The surface this nanobody covers is a stretch of β-strands and adjoining loops, where acidic side chains sit among arginines and exposed hydrophobic groups. It belongs to a [ribosomal protein S18]-alanine N-acetyltransferase from Paracoccaceae, possibly just one domain of it.

Target: MMQPGVHVSAVPGCFAMGRLVLDELEILTVACAVEAQRRGLARQVMLSLFEPSAVLGARSVFLEVAADNVPALGLYKSLEFEQVGRRSGYYQRRDGTKCDALILRKSLT

Starting nanobody: DVQLQESGGGLVQAGGSLRLSCAASGSIDSFRNMGWWRQAPGKEREFVARIYGGVYTELADSVKGRFTISIDSAENTLALQMNRLKPEDTAVYYCFAVDNSEYWGQGTQVTVSS

Here is the predicted structure of the unmutated complex.
Amino acid sequence: MMQPGVHVSAVPGCFAMGRLVLDELEILTVACAVEAQRRGLARQVMLSLFEPSAVLGARSVFLEVAADNVPALGLYKSLEFEQVGRRSGYYQRRDGTKCDALILRKSLT
Amino acid sequence: DVQLQESGGGLVQAGGSLRLSCAASGSIDSFRNMGWWRQAPGKEREFVARIYGGVYTELADSVKGRFTISIDSAENTLALQMNRLKPEDTAVYYCFAVDNSEYWGQGTQVTVSS
Repeated sequence: MMQPGVHVSAVPGCFAMGRLVLDELEILTVACAVEAQRRGLARQVMLSLFEPSAVLGARSVFLEVAADNVPALGLYKSLEFEQVGRRSGYYQRRDGTKCDALILRKSLT
Repeated sequence: DVQLQESGGGLVQAGGSLRLSCAASGSIDSFRNMGWWRQAPGKEREFVARIYGGVYTELADSVKGRFTISIDSAENTLALQMNRLKPEDTAVYYCFAVDNSEYWGQGTQVTVSS
């Protein structure tokens, strides 16, 4: 029996939030406070979402990220995410310019 | 409250084709994740196809090369084109969609005779 819903993994200064539906975990947010920003903390909270989600039946993790978000892209590459798609001009910046969204996927199986 | 309604199921001979449609009561562009699962008698529901972010498609190995999933924004429908159908494809096919919640259709029967 499926257990849908939002799951949160947190340590002091950093958290990740994901939604588990069917066999998919979608990462909604990863946030770390400026004074607590370390690549190890963001990676830790993300990994702490993956394992319980896999036990509950998740086979894939998906997320969308701005193509110019270099720090996040580095984190996701270290977590073995791969780019599987791109949505042209998906994000609109305050200055009127647009930025693509990259769709990333990680297998949990 | 979103409602999904499948159509296009029926009886077809092996080797034939069917196109399933899933109409949504809300804007289909609001869903980040949509797809199809199926359930044969006496079996658990199994994944068939998904489309994520309107652009990334994934198909179960058993249907790769035969099925295609797509979104028709103008008709506000999700479609599953099923070609070269086999008796093993016989099942009730369910549309699903996800935004803040998950939604399922009532299912449409596909029967493939040999």

Every structure and outcome here is a computed prediction, with nothing measured at the bench. Residues are numbered sequentially along each chain, without an antibody numbering scheme. Mutations are always in the binder, and each mutant is compared with the reference, the best design so far.

Is lysine in place of Arg50 harmful or helpful?

Result: Neither, the prediction suggests. In CDR2, Arg50 forms salt bridges with the target's Asp23 and Glu24 and rests against the latter. Lysine does the same, so either positive side chain seems to serve. The reference keeps arginine.

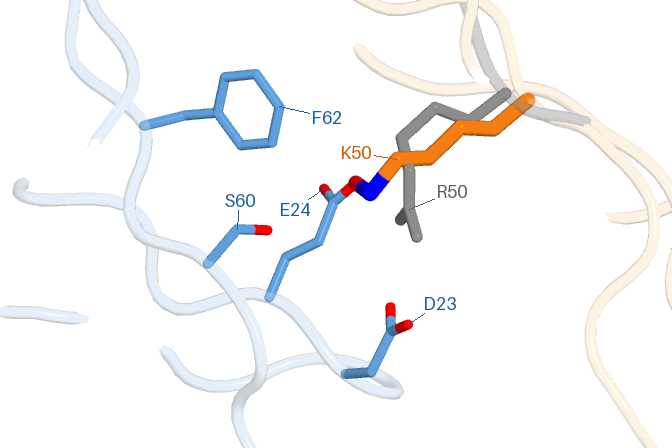
Lysine in place of Arg50 near target Asp23 and Glu24, with the old side chain gray, the new one orange and target residues blue. These views use one predicted model apiece and draw its polar contacts as dashes; some don't hold up in repeat predictions, and the text doesn't count them.

With isoleucine in place of Glu58, what would you expect for binding?

Result: A predicted decline. This CDR2 glutamate pairs with the target's Arg105, which a hydrocarbon side chain cannot do. The mutant has no reliable pose, so blaming the lost salt bridge is an inference.

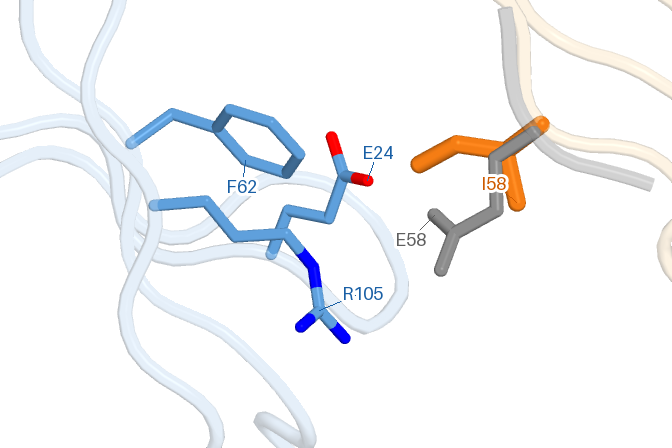
Isoleucine in place of Glu58, with target Glu24, Phe62 and Arg105.

Is asparagine in place of Arg50 bad news for binding?

Result: Yes, predicted binding suffers badly. No trustworthy pose emerges. Asparagine is short and neutral, so it probably cannot serve target Asp23 and Glu24 as arginine and lysine do.

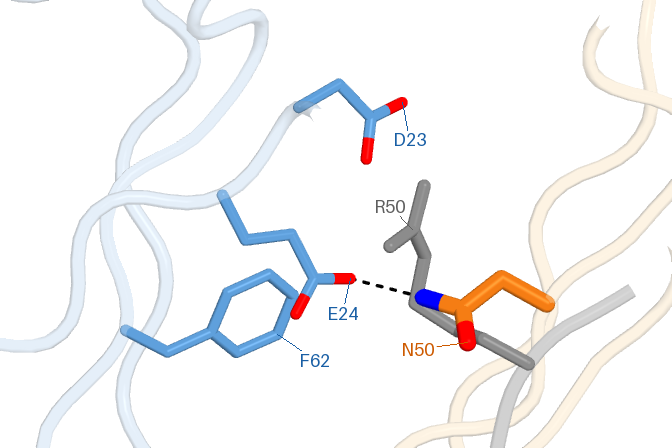
Asparagine in place of Arg50, with target Asp23 and Glu24.

Does glutamate in place of Arg50 hurt or help?

Result: It is predicted to hurt. The mutation puts a negative charge where the target's acidic pair had a positive partner. The pose is uncertain, and the contacts do not explain why this costs less than asparagine.

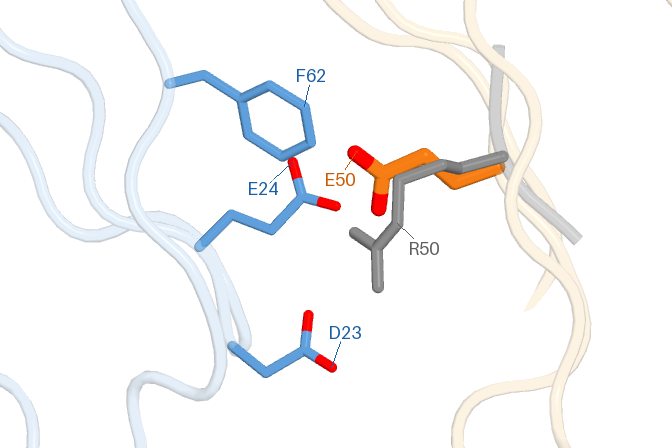
Glutamate in place of Arg50, with target Asp23 and Glu24.

If you tried valine in place of Glu102, what would you anticipate?

Result: Essentially no change in predicted binding. The CDR3 glutamate lies against target Val21, while valine only grazes it, suggesting that this contact matters little. The reference stands.

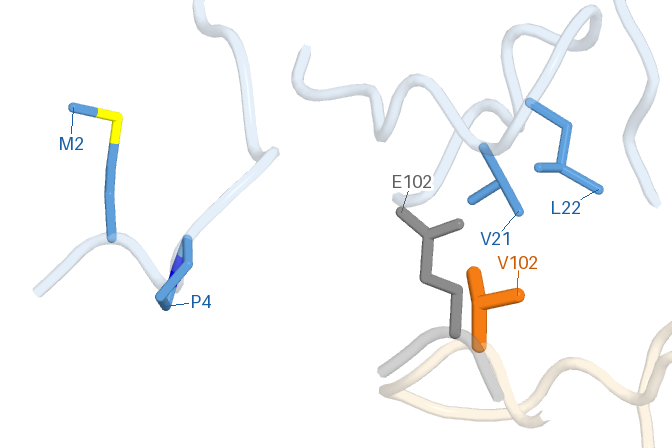
Valine in place of Glu102, with target Val21 and Leu22.

Do histidine in place of Arg50, glutamate in place of Gly53 and phenylalanine in place of Val98 spell trouble?

Result: Yes, modelled binding falls sharply. In the reference, Arg50 holds the acidic pair, Gly53's backbone hydrogen-bonds to target Arg87, and Val98 touches target Val21. The mutant cannot be placed reliably. Losing the charge at 50 is a suspect, but no mutation is isolated.

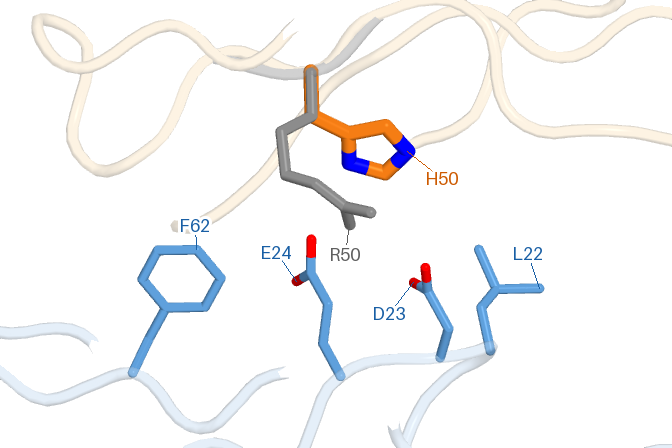
Histidine in place of Arg50, overlaid on the reference pose near target Asp23 and Glu24.

Are alanine in place of Arg32, aspartate in place of Asn33 and methionine in place of Tyr52 harmful or helpful together?

Result: Very harmful, by the prediction. CDR1's Arg32 and Asn33 normally bond to target Glu26 and Glu24, respectively. CDR2's Tyr52 hydrogen-bonds to Glu26 and leans on target Phe62 and Ile103. The mutations remove partners for these acids and add negative charge nearby, but no dependable pose emerges and the blame cannot be divided.

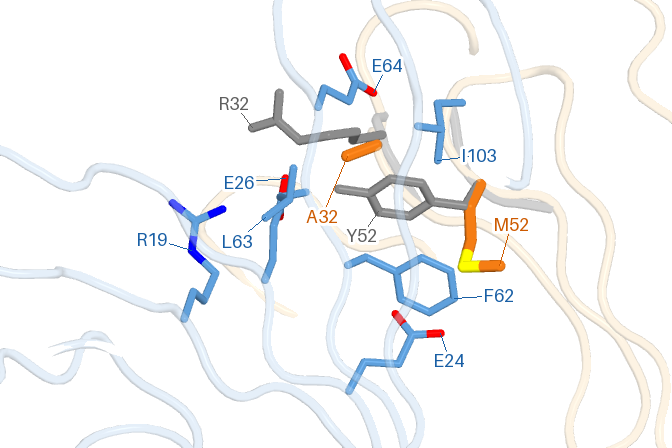
Alanine in place of Arg32 and methionine in place of Tyr52, overlaid on the reference pose near target Glu24, Glu26 and Phe62.

What would you expect from glutamine in place of Tyr56?

Result: Weaker predicted binding. This CDR2 ring lies against the target's Phe62, Val84 and Arg105. The mutant's pose is unresolved, but a flexible amide plausibly covers that patch less well than a flat aromatic face.

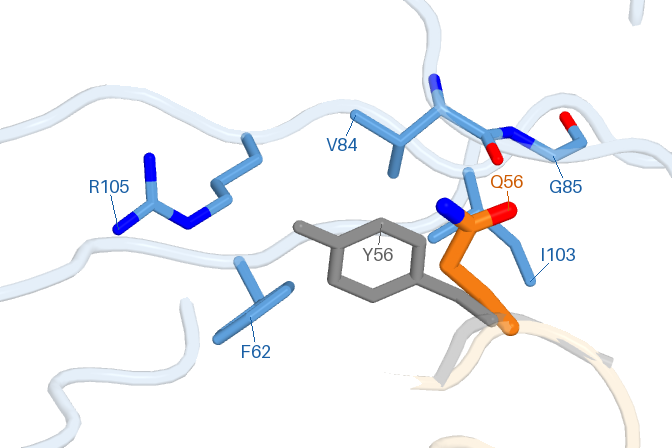
Glutamine in place of Tyr56, with target Phe62, Val84 and Arg105.

Is threonine in place of Asn33 bad news?

Result: No, good news: predicted binding rises. Threonine keeps the hydrogen bond to target Glu24 and also nestles against it, perhaps helped by its compact, branched shape. Elsewhere, binder Tyr56 gains a hydrogen bond to target Arg105. This mutant becomes the reference.

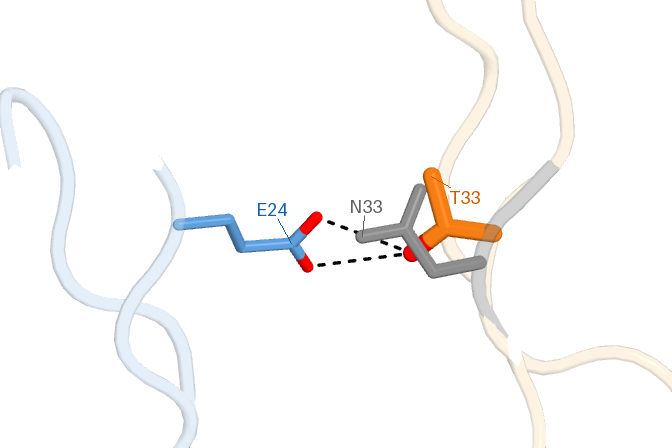
Threonine in place of Asn33, with target Glu24.

Does tryptophan in place of Gly53 hurt or help?

Result: It hurts greatly in the prediction. In the current reference, this CDR2 glycine just brushes target Arg87 and Ile103. The mutant has no convincing pose; a rigid, bulky ring may not fit here.

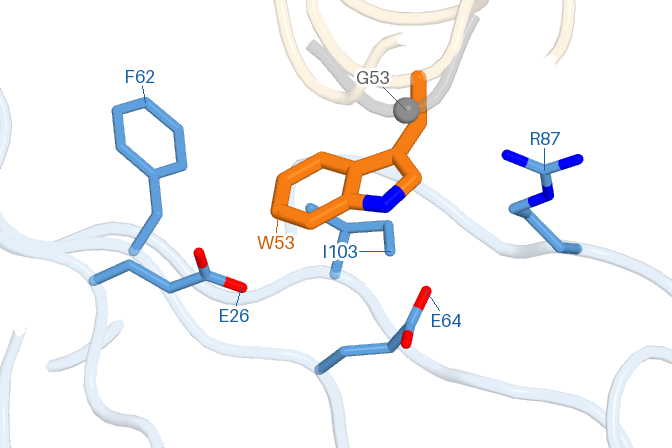
Tryptophan in place of Gly53, with target Glu26, Glu64, Arg87 and Ile103.

If you tried arginine in place of Gly53, what would you anticipate?

Result: A predicted improvement. Where glycine offered almost nothing, arginine forms salt bridges with target Glu26 and Glu64 and lies along Ile103. Those gains seem to outweigh the nearby positive charge of target Arg87, so a large residue can work if it is flexible and suitably charged. Binder Asn100 and Glu102 also pick up contacts with target Arg19 and Leu22, respectively, while binder Trp37 leaves Leu22. This is the new reference.

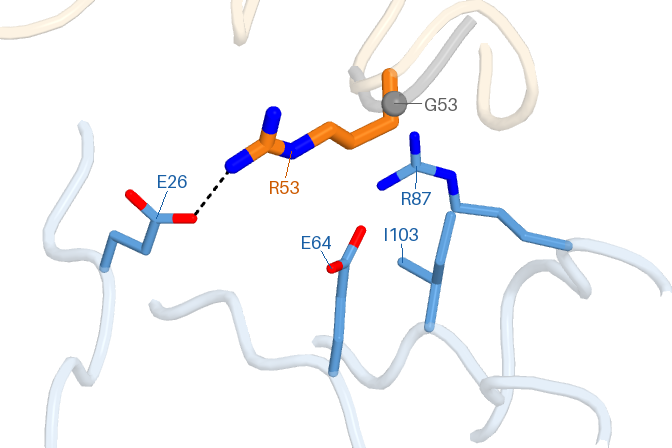
Arginine in place of Gly53, with target Glu26, Glu64, Arg87 and Ile103.

Are tyrosine in place of Arg50, histidine in place of Arg53 and tryptophan in place of Glu58 bad news?

Result: Yes, predicted binding drops steeply. Each original residue makes salt bridges, the arginines with the target's acids and Glu58 with its Arg105. Largely uncharged rings probably cannot stand in, though without a credible pose or separate tests, no single culprit emerges.

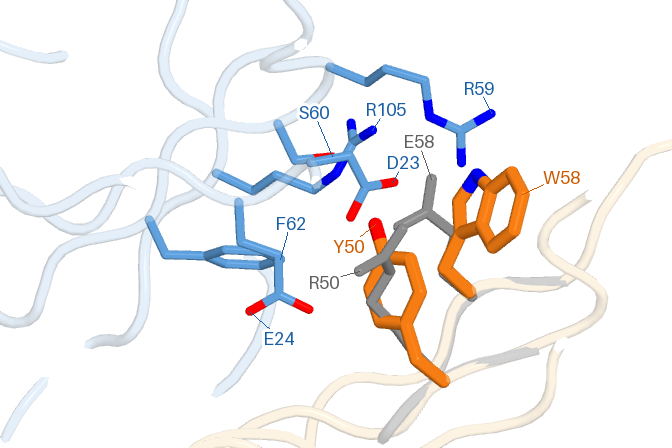
Tyrosine in place of Arg50 and tryptophan in place of Glu58, overlaid on the reference pose near target Asp23, Glu24 and Arg105.

Is it harmful or helpful to combine aspartate in place of Tyr52, serine in place of Arg53 and proline in place of Val55?

Result: Very harmful, as modelled. Tyr52 and Arg53 both bond to target Glu26, and Val55, also in CDR2, sits against target Gly85 and Ile103. The new pose is uncertain. Charge repulsion, lost contacts and a proline-constrained loop could all contribute.

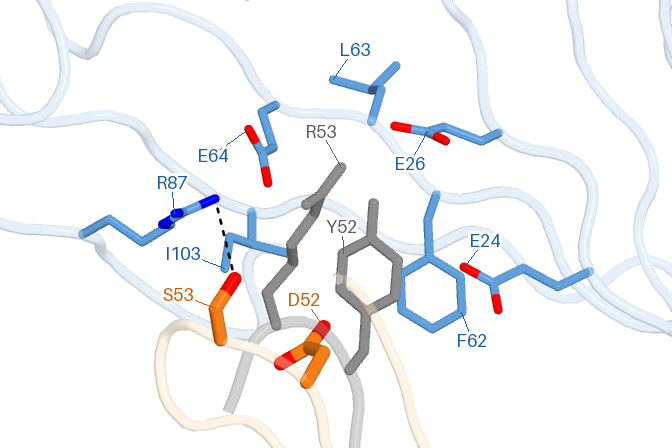
Serine in place of Arg53 and aspartate in place of Tyr52, with target Glu26, Phe62, Glu64 and Ile103.

What would you expect from isoleucine in place of Tyr52?

Result: A predicted decline. Isoleucine still touches target Phe62 but gives up the hydrogen bond to Glu26 and the contact with Ile103, which binder Val55 also loses. Hydrophobicity alone seems insufficient without tyrosine's reach and hydroxyl.

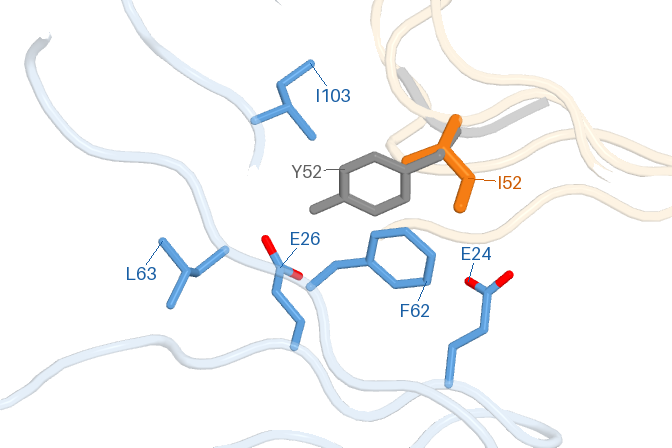
Isoleucine in place of Tyr52, with target Glu26, Phe62 and Ile103.

Do glutamine in place of Arg50, tryptophan in place of Tyr56 and asparagine in place of Ser101 spell trouble?

Result: Yes, computed binding suffers. Glutamine only skims target Asp23 and Glu24, losing the salt bridges. Tryptophan covers the same patch as tyrosine, and CDR3's position 101 stays at the fringe of target Val21. Binder Glu58 also switches from target Arg105 to Arg59. The loss at 50 fits earlier mutants but is not isolated here.

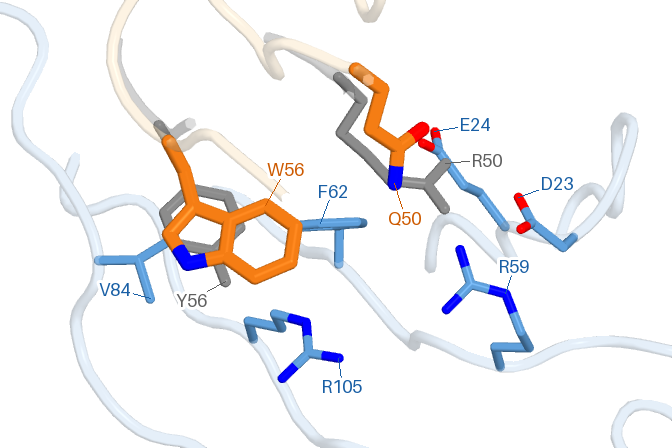
Tryptophan in place of Tyr56 and glutamine in place of Arg50, with target Asp23, Glu24, Phe62 and Arg105.

Does glutamine in place of Arg32 hurt or help?

Result: Neither, going by the prediction. In this reference, Arg32 forms salt bridges with target Glu24 and Glu26. Glutamine instead hydrogen-bonds to target Arg19 and Glu24 while still resting on Glu26, which apparently compensates. The reference keeps arginine.

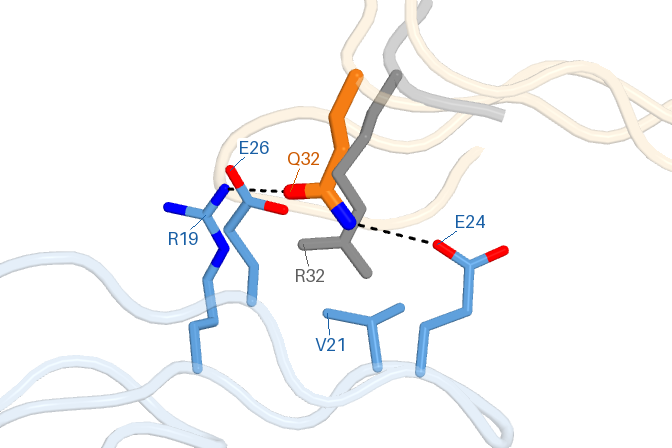
Glutamine in place of Arg32, with target Arg19, Glu24 and Glu26.

If you tried isoleucine in place of Val98, what would you anticipate?

Result: Better predicted binding. This CDR3 valine touches target Val21; isoleucine, one carbon larger, reaches Leu22 as well. Fuller coverage of this hydrophobic spot probably explains the gain, and the mutation carries forward.

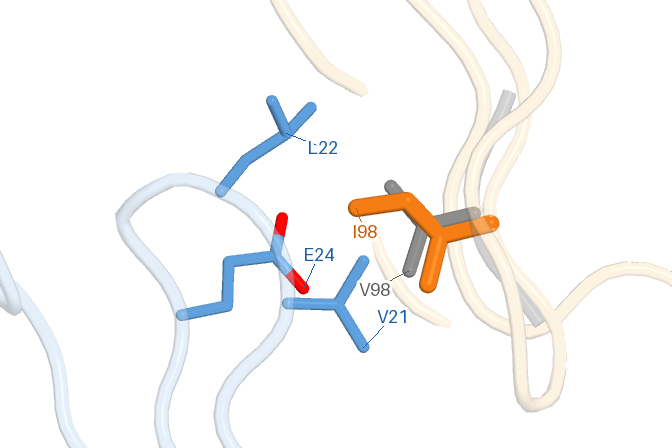
Isoleucine in place of Val98, with target Val21, Leu22 and Glu24.

Are leucine in place of Asp29, valine in place of Met34 and alanine in place of Glu102 bad news?

Result: No, predicted binding rises. CDR1 positions 29 and 34 make no lasting target contact before or after, and alanine touches target Leu22 as glutamate did. Framework Trp37 gains a contact with target Asp23. The contacts do not clearly explain the gain or credit any one mutation. The whole set is kept.

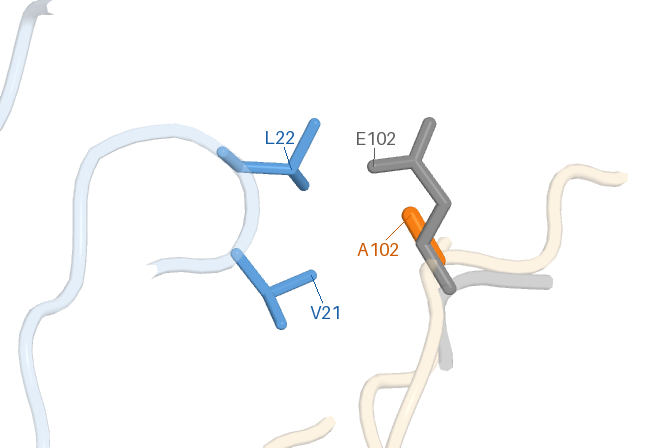
Alanine in place of Glu102, with target Val21 and Leu22.

That mutant is the best overall, with a confidently modelled interface and far better predicted binding than the start. It carries Leu29, Thr33, Val34, Arg53, Ile98 and Ala102.

Final nanobody: DVQLQESGGGLVQAGGSLRLSCAASGSILSFRTVGWWRQAPGKEREFVARIYRGVYTELADSVKGRFTISIDSAENTLALQMNRLKPEDTAVYYCFAIDNSAYWGQGTQVTVSS

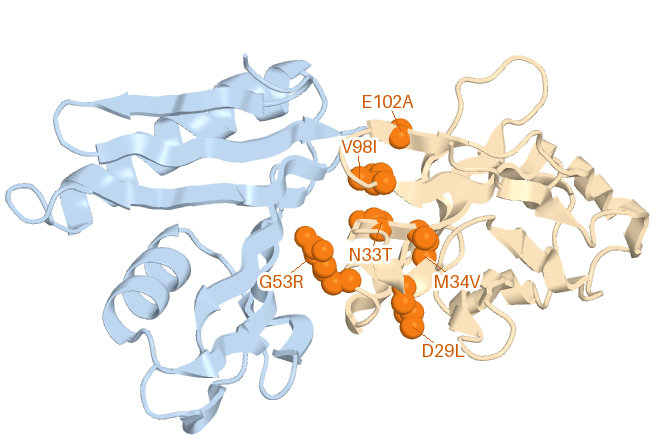
The final complex, with the target pale blue, the binder pale orange and side chains that differ from the start as orange spheres.

The predictions favor a binder that meets this target's acids with long, positive side chains: arginine or lysine at 50 for Asp23 and Glu24, and arginine at 53 for Glu26 and Glu64. Threonine at 33 adds a snug hydrogen-bonding partner for Glu24, while position 32 accepts arginine or glutamine. At 58, the preference is for glutamate, facing target Arg105.

Around those charges, the models favor tyrosine at 52, linking target Glu26 with Phe62 and Ile103, and an aromatic ring at 56 over Phe62 and Val84. The target's Val21 and Leu22 suit hydrophobic cover, supplied by binder Ile98 with Phe96 and Trp104 on Leu22; position 102 looks tolerant. The predictions argue against removing the positive charge at 50, putting tryptophan at 53 or isoleucine at 58, and trading away the ring at 52 or 56.